Mutations in a nanobody directed at ribosomal protein uL23

The target is the bacterial large ribosomal subunit protein uL23: MISSYDIVRTLLRTEKGTHIEPERKYLFQVSKAANKVQIKKAVEEIYSVKVQDVNTGILPGKQKRVRQEYGYTPDWKKAIVTLKEGFKIDVT

The starting binder is a nanobody (VHH): QVQLQESGGGLVQAGGSLRLSCAASGSTVSTNNVTWYRQAPGKQREWVATMFSSGRLLYASSVEGRFTLSRDNAKNTVYLQMNSLKPEDTAVYYCNLVKEGTQYWGQGTQVTVSS

Backbone model:
């Protein structure tokens, strides 16, 4: 069974992620194979919150030094998770 | 105010065992998710294991079968029993408690596994 921690990888603290937090929206890096239902359940379980909505997208990988050469990291999946009113995730 | 204190780290030979403790105050371990993470020098913090408030246990694949979570509600403490330790288990181990979206962290306890 794929665990919630395999689905939700990282809460991203980028400029975009921080900008949308006042709207109860949080930007996550998630498993590329995960669907919205799995992401919702994973975030609810990990952070003890209730999720209103999940929007996903794929972002291109970035050039990165791997061992002794340059290459590109794999594409990754982002999720913008909107929490139900009264819930927040403390990002500090 | 929620505070977490890890203890039980130390130096151990490969194949040995350690038991880590995470004692909480200001919140209860039995009604919140308690998670162990670890971070080796120069690496990103890695999820190790979680005890959910329901009592459900999850382990990272790299530690499953070797590490075991348990809880003592009277002492408000979660334990991580680490058996069959390997040098790659060397890291600072952090306890994390999640309460209503807010994460609380301990200061960490060093575990060093020598060959």
């Amino acid at each position: 069974m794929i665990s919630s921690y395999d689905i939700v990888r990282t809460l991203l603290r980028t400029e975009k992620g921080t900008h949308i937090e006042p709207e109860r929206k949080y930007l996550f890096q998630v498993s590329k194979a995960a669907n919205k239902v799995q992401i919702k359940k994973a975030v609810e379980e990990i952070y003890s919150v209730k999720v209103q909505d999940v929007n996903t997208g794929i972002l291109p990988g970035k050039q990165k030094r791997v061992r002794q050469e340059y290459g590109y990291t794999p594409d990754w999946k982002k999720a913008i998770v909107t929490l139900k009113e009264g819930f927040k995730i403390d990002v500090t | 105010q929620v505070q977490l204190q890890e203890s039980g780290g130390g130096l151990v030979q490969a194949g040995g065992s350690l038991r880590l403790s995470c004692a909480a105050s200001g919140s209860t371990v039995s009604t919140n998710n308690v998670t162990w993470y670890r971070q080796a020098p120069g690496k990103q913090r890695e999820w190790v294991a979680t005890m959910f408030s329901s009592g459900r246990l999850l382990y990272a694949s790299s530690v499953e079968g070797r590490f075991t979570l348990s809880r003592d509600n009277a002492k408000n403490t979660v334990y991580l029993q680490m058996n069959s330790l390997k040098p790659e288990d060397t890291a600072v181990y952090y306890c994390n408690l999640v309460k209503e979206g807010t994460q609380y962290w301990g200061q960490g306890t060093q575990v060093t596994v020598s060959s």

The site combines the target's helical residues Tyr5, Asp6, Glu45, Ile46 and Tyr47 with Gln29 on a strand and the loop residues Ser3, Ser48, Val49 and Lys88 through Thr92. In the starting complex, the nanobody's CDR1, CDR2 and framework Trp47 face the region around target Ser3, Tyr5 and Glu45, while CDR3 lies along Tyr47 and the C-terminal loop. Residues are numbered sequentially along each chain, not by an antibody convention.

The structures and the effects of each mutation are computed predictions, not measurements. Every variant is made from, and compared with, the best design so far, called the template.

1. Leu58Asp, in CDR2, is predicted to be beneficial. Leucine only packs against target Ser3, whereas aspartate keeps that contact and adds a hydrogen bond. A carboxylate probably suits this small, polar neighbor better than a hydrocarbon does. The variant becomes the template.

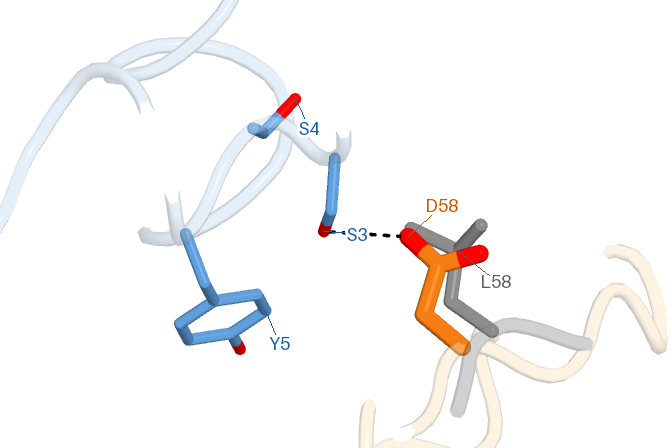
Leu58Asp beside target Ser3, Ser4 and Tyr5, with the old side chain in gray, the new one in orange and target residues in blue. Here and below, any dashes link polar atoms that lie close in one sampled model; the description keeps to bonds found in a majority of the models.

2. Asn33Thr + Tyr104Leu gives a large predicted loss. In the template, Asn33 of CDR1 hydrogen-bonds to the backbone of target Glu45, and Tyr104 of CDR3 rests on target Thr92. The variant has no reliable placement on the target. Threonine's shorter reach or the missing aromatic ring could be responsible, and the pair is discarded.

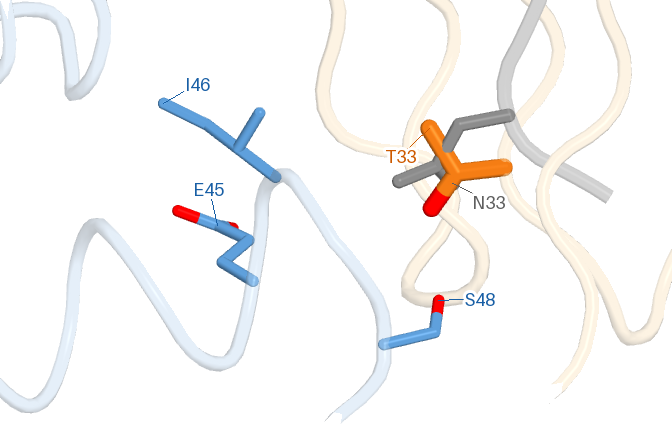
Asn33Thr with target Glu45, Ile46 and Ser48.

3. Gln103Trp is computed to be unfavorable. In CDR3, Gln103 packs on target Val91 and makes backbone hydrogen bonds with Asp90 and Thr92. Tryptophan adds contact with target Tyr47 and keeps those with Val91 and Asp90, but loses the Thr92 bond. The bulky indole may fit only at some cost to the loop's position, and glutamine stays.

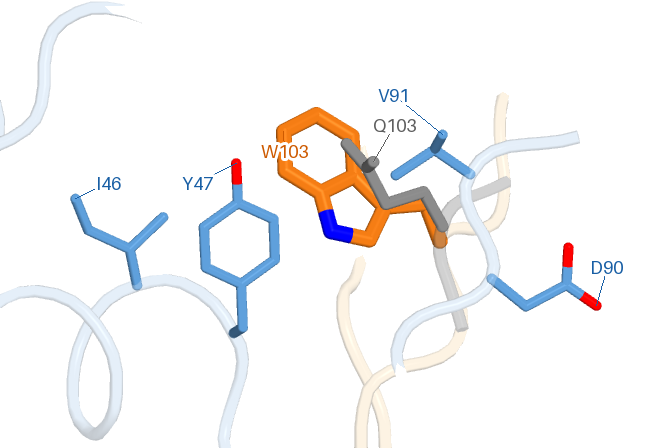
Gln103Trp among target Ile46, Tyr47, Asp90 and Val91.

4. With Arg56Gln, predicted affinity falls. Arg56 of CDR2 forms a salt bridge with target Glu45, while the shorter, neutral glutamine only grazes Glu45 and Met1. The backbone bond between binder Gln103 and target Thr92 also disappears. Loss of the charge pair is the likeliest cause, and arginine is retained.

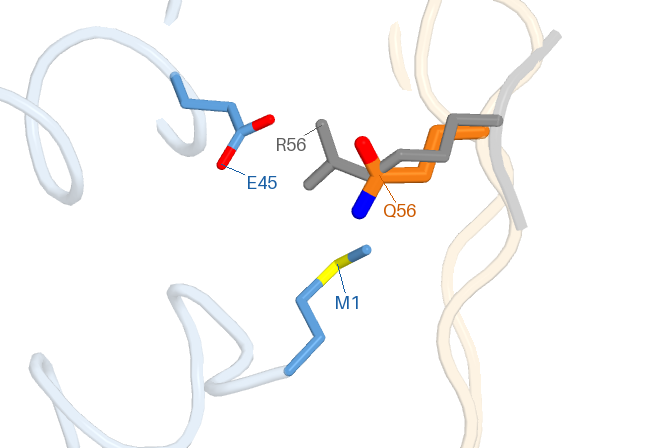
Arg56Gln near target Met1 and Glu45.

5. Thr50Asp + Gly101Ser is predicted to be strongly deleterious. Thr50 of CDR2 packs against and hydrogen-bonds to target Tyr5, and Gly101 of CDR3 makes backbone bonds with target Tyr47 and Asp90. No dependable complex emerges for the variant. A charge beside the tyrosine ring and a side chain in a close backbone contact are both plausible liabilities, and neither mutation is kept.

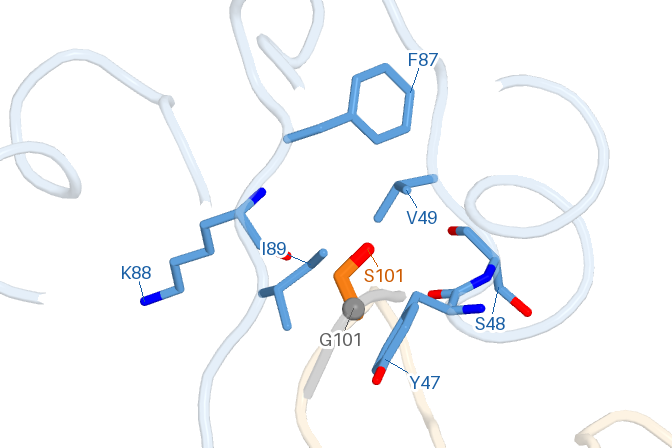
Gly101Ser, with the variant laid onto the earlier design's pose, near target Tyr47, Ser48, Val49, Lys88 and Ile89.

6. Asn33Ser + Thr50Trp is computed to be highly unfavorable and is set aside. The binder's position becomes uncertain, so the new contacts cannot be read. Serine may be too short to replace the bond from Asn33 to the target's Glu45 backbone, and tryptophan may be too large for the space Thr50 occupies against target Tyr5.

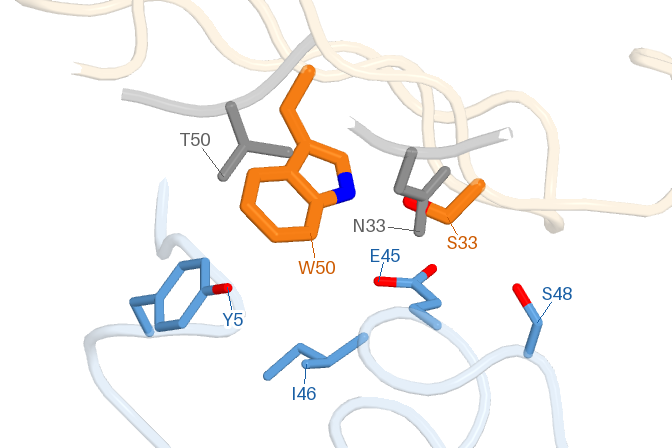
Asn33Ser + Thr50Trp with target Tyr5, Glu45, Ile46 and Ser48.

7. Predicted affinity falls sharply with Phe52Arg + Val98Ile. The template uses Phe52 of CDR2 to pack on target Tyr5 and Glu45, and Val98 of CDR3 to pack on Tyr47. The variant finds no well-defined binding mode and is dropped. Arginine puts a charge into a packing position and isoleucine adds bulk, but their effects cannot be separated.

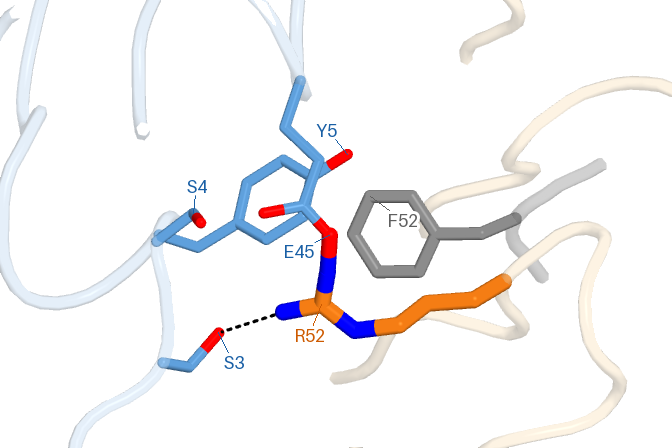
Phe52Arg facing target Ser3, Ser4, Tyr5 and Glu45.

8. Ser54Thr + Gln103Val brings a predicted gain. Position 54 in CDR2 has no persistent target contact with either side chain. Val103 packs on target Tyr47 as well as Val91 and keeps the backbone bond with Asp90, though not with Thr92. Elsewhere, binder Thr35 gains packing on target Tyr5, and binder Trp47 on Ser3. Tryptophan at 103 has the same partners as valine, so compact shape may matter, although this pair alone cannot assign the credit. Both mutations enter the template.

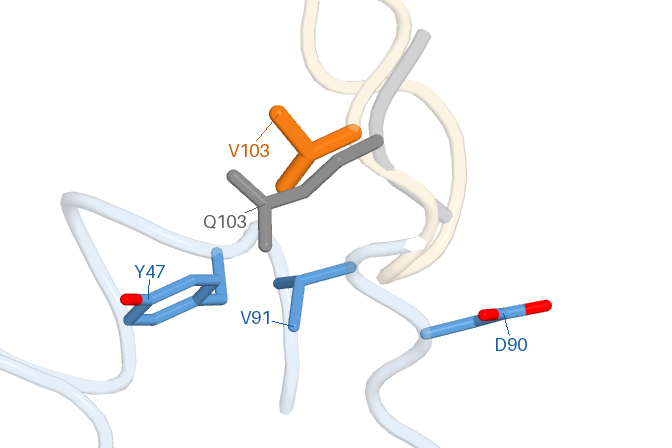
Gln103Val with target Tyr47, Asp90 and Val91.

9. Ser53Lys is predicted to be neutral. Ser53 of CDR2 makes no lasting contact with the target, and lysine merely brushes target Ser48. The position appears peripheral enough to accept a long, charged side chain without profiting from it. The template is unchanged.

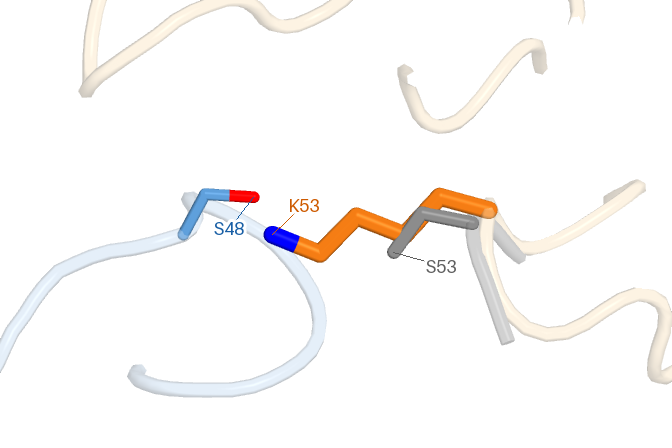
Ser53Lys near target Ser48.

10. Arg56His produces a large predicted loss. The template's salt bridge to target Glu45 is given up, and the variant cannot be placed reliably. Histidine is shorter than arginine and mostly uncharged at neutral pH. Together with Arg56Gln, this suggests a need for a long cationic side chain, though it does not explain why histidine fares so much worse. Arg56 stays.

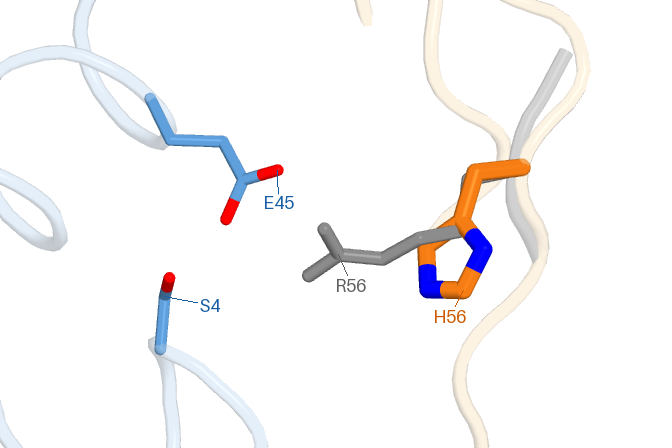
Arg56His, with the variant laid onto the earlier design's pose, beside target Ser4 and Glu45.

11. Thr35Asp + Phe52Val is predicted to be strongly deleterious. Both original residues pack on target Tyr5, to which Thr35 of CDR1 also hydrogen-bonds, and Phe52 contacts Glu45 as well. The modelled complex is no longer trustworthy. Burying a carboxylate could be costly, as could the gap left by valine, and neither is carried forward.

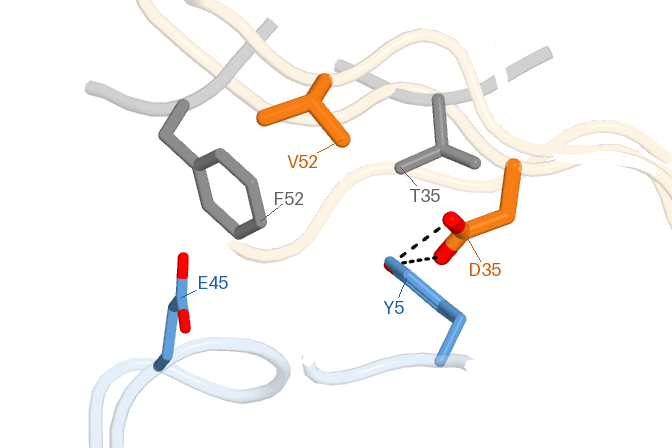
Thr35Asp + Phe52Val around target Tyr5 and Glu45.

12. Glu100Pro is computed to be highly unfavorable and is rejected. Glu100 of CDR3 makes only glancing contact with target Tyr47, Ser48 and Lys88, yet the variant has no settled position on the target. Such light contacts hardly explain the result. More probably, proline's constrained backbone distorts the loop just before Gly101.

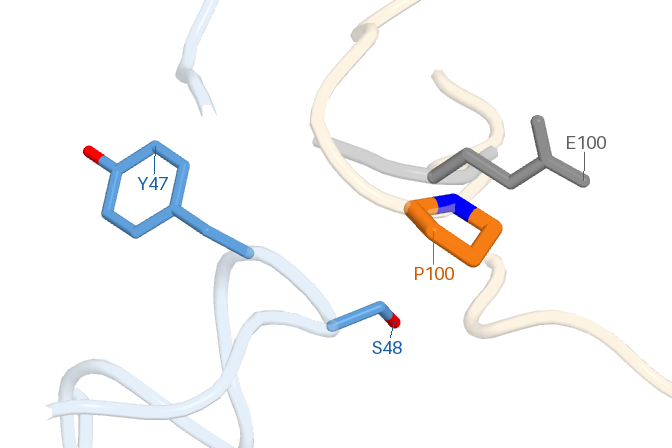
Glu100Pro next to target Tyr47 and Ser48.

13. For Val98Arg + Gly101Lys, predicted affinity drops steeply. Val98 and Gly101 both lie against target Tyr47, through side chain and backbone respectively, and Gly101 also bonds with Asp90. No credible arrangement is found for the variant. Long cationic side chains may crowd this region or be repelled by target Lys88, and the template stands.

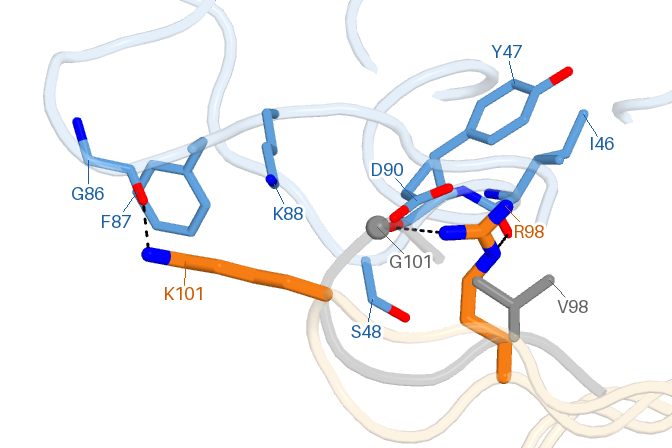
Val98Arg + Gly101Lys among target Ile46, Tyr47, Ser48, Lys88 and Asp90.

14. Thr35Ile gives a predicted loss. Threonine both hydrogen-bonds to and packs on target Tyr5, whereas isoleucine makes only slight contact, and binder Asp58 loses its packing on target Ser3. Both side chains are β-branched, so threonine's hydroxyl and smaller size are probably what suit the position. Thr35 is retained.

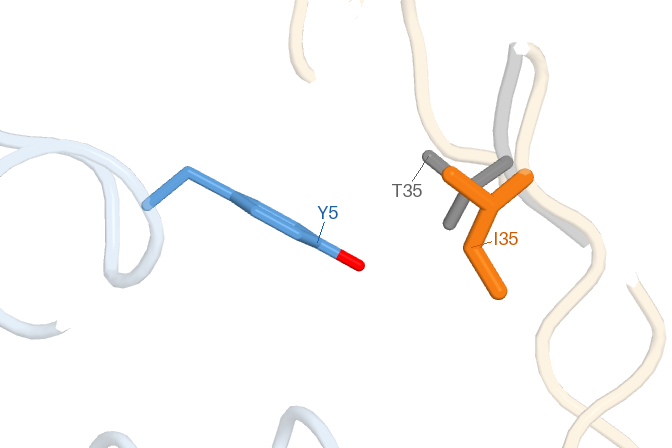
Thr35Ile beside target Tyr5.

15. Gly101Ser on its own is computed to be unfavorable. Serine keeps the backbone bond with target Asp90 and adds a bond to the Lys88 backbone, but forfeits the one with Tyr47. Binder Gln44 gains a hydrogen bond to target Gln29, and Val103 gains bonds to Thr92, while Thr50 loses its bond to Tyr5. The additions do not compensate, perhaps because glycine allows a closer approach to Tyr47, and glycine stays. The milder loss suggests that Thr50Asp contributed in variant 5, although the templates differ.

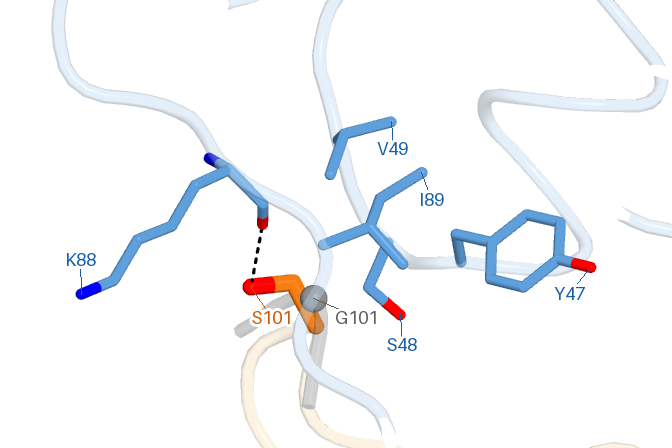
Gly101Ser with target Tyr47, Ser48, Val49, Lys88 and Ile89.

16. The reversion Val103Gln is predicted to be deleterious. Glutamine here contacts only target Tyr47, giving up valine's packing on Val91 and its backbone bond with Asp90. Because binder Thr54 is still present, this comparison isolates position 103 and supports valine as a source of the gain in variant 8. Val103 remains.

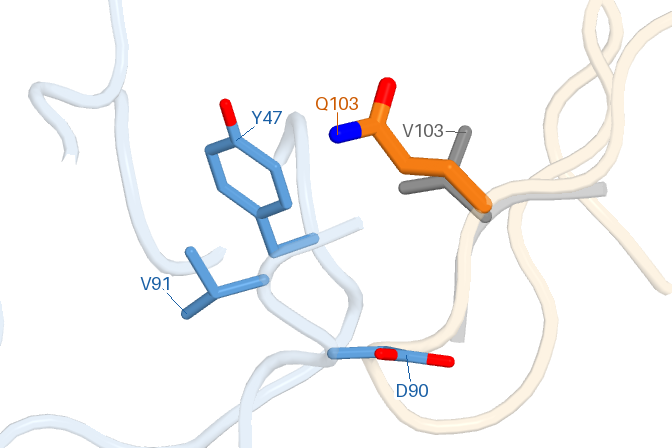
Val103Gln near target Tyr47, Asp90 and Val91.

17. With Phe52Leu, predicted affinity rises. Leucine keeps phenylalanine's packing on target Glu45 but not on Tyr5. Binder Val103 gains backbone hydrogen bonding with target Thr92, while Thr50 loses its bond to Tyr5, Thr102 loses its packing on Asp90, and Asp58 comes near the like-charged Glu45. These mixed changes do not clearly explain the gain, though the smaller side chain may let the binder settle differently. The variant becomes the template.

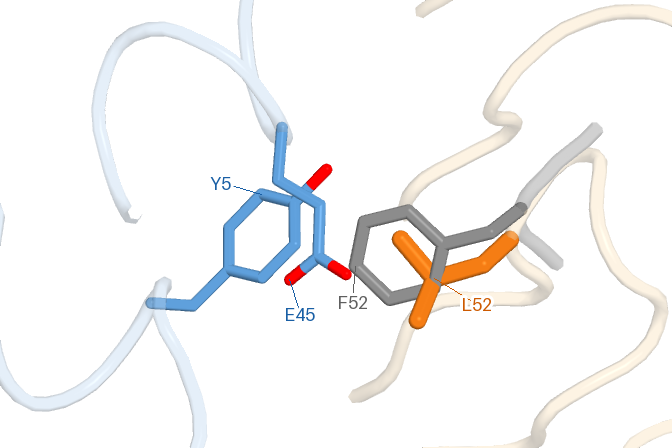
Phe52Leu with target Tyr5 and Glu45.

18. Ser53Lys, now in the Leu52 template, leaves predicted affinity essentially unchanged. Serine still has no stable partner, and lysine this time hydrogen-bonds to target Ser48. An exposed bond made by a flexible side chain may offer little over contact with water. The mutation is not adopted.

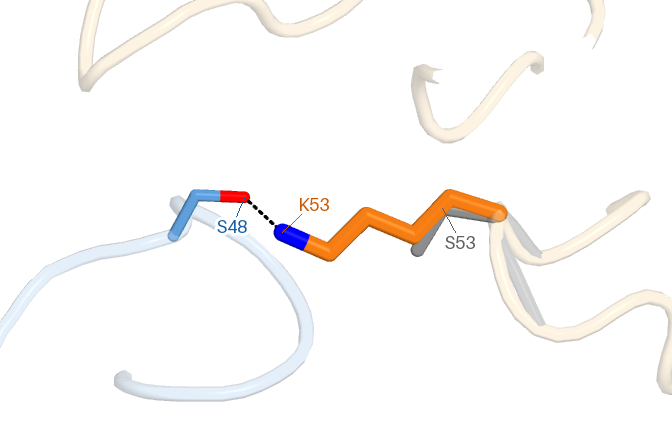
Ser53Lys beside target Ser48.

19. Asn33Ser + Thr35Phe gives a large predicted loss. In this template, Asn33 hydrogen-bonds to the target backbone at Glu45 and Ile46, and Thr35 bonds to and packs on Tyr5. The variant's placement is unreliable, and it is discarded. Serine shortens one polar side chain while phenylalanine replaces the other with a bulky ring, and either could disrupt the fit.

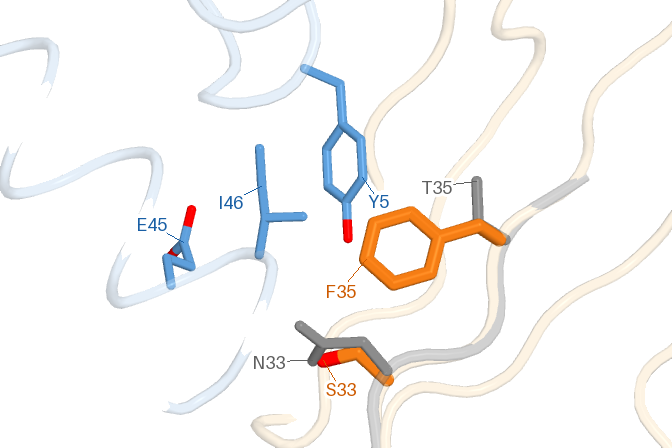
Asn33Ser + Thr35Phe, with the variant laid onto the earlier design's pose, near target Tyr5, Glu45 and Ile46.

The best design overall is variant 17, which carries Phe52Leu + Ser54Thr + Leu58Asp + Gln103Val. Its interface is modelled with confidence, and it shows a large predicted gain over the starting nanobody.

Its sequence is: QVQLQESGGGLVQAGGSLRLSCAASGSTVSTNNVTWYRQAPGKQREWVATMLSTGRLDYASSVEGRFTLSRDNAKNTVYLQMNSLKPEDTAVYYCNLVKEGTVYWGQGTQVTVSS

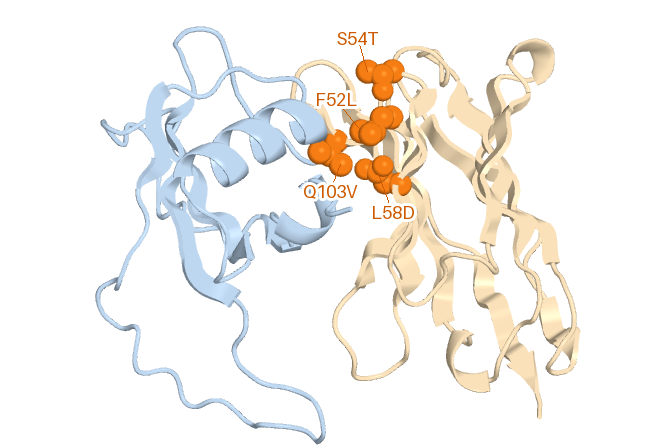
The whole final complex, with the target in pale blue, the binder in pale orange and the side chains that differ from the start as orange spheres.

Around target Tyr5, the predictions favor a small hydroxyl-bearing residue at binder position 35, accompanied by packing from Thr50 and Trp47. At target Glu45, they favor arginine at 56 for the salt bridge and leucine over phenylalanine at 52 for packing. Aspartate at 58 suits target Ser3. Asn33 binds the target backbone at Glu45 and Ile46 and seems worth preserving, although it is never mutated alone.

Along target Tyr47 and Asp90 through Thr92, the predictions favor a CDR3 that lies close enough to pair backbone with backbone. Glycine is preferred at 101 and a compact hydrophobic valine at 103, with Val98 and Tyr104 supplying further packing.

The changes to avoid, by these predictions, are replacing Arg56 with a neutral residue, Thr35 with a larger nonpolar one or Glu100 with proline, adding a side chain at 101, and placing tryptophan at 103. Charged or bulky residues at 35, 50 and 98 are also suspect, though much of that evidence comes from paired mutations. An extra contact at the rim, as from lysine at 53, brings no predicted benefit.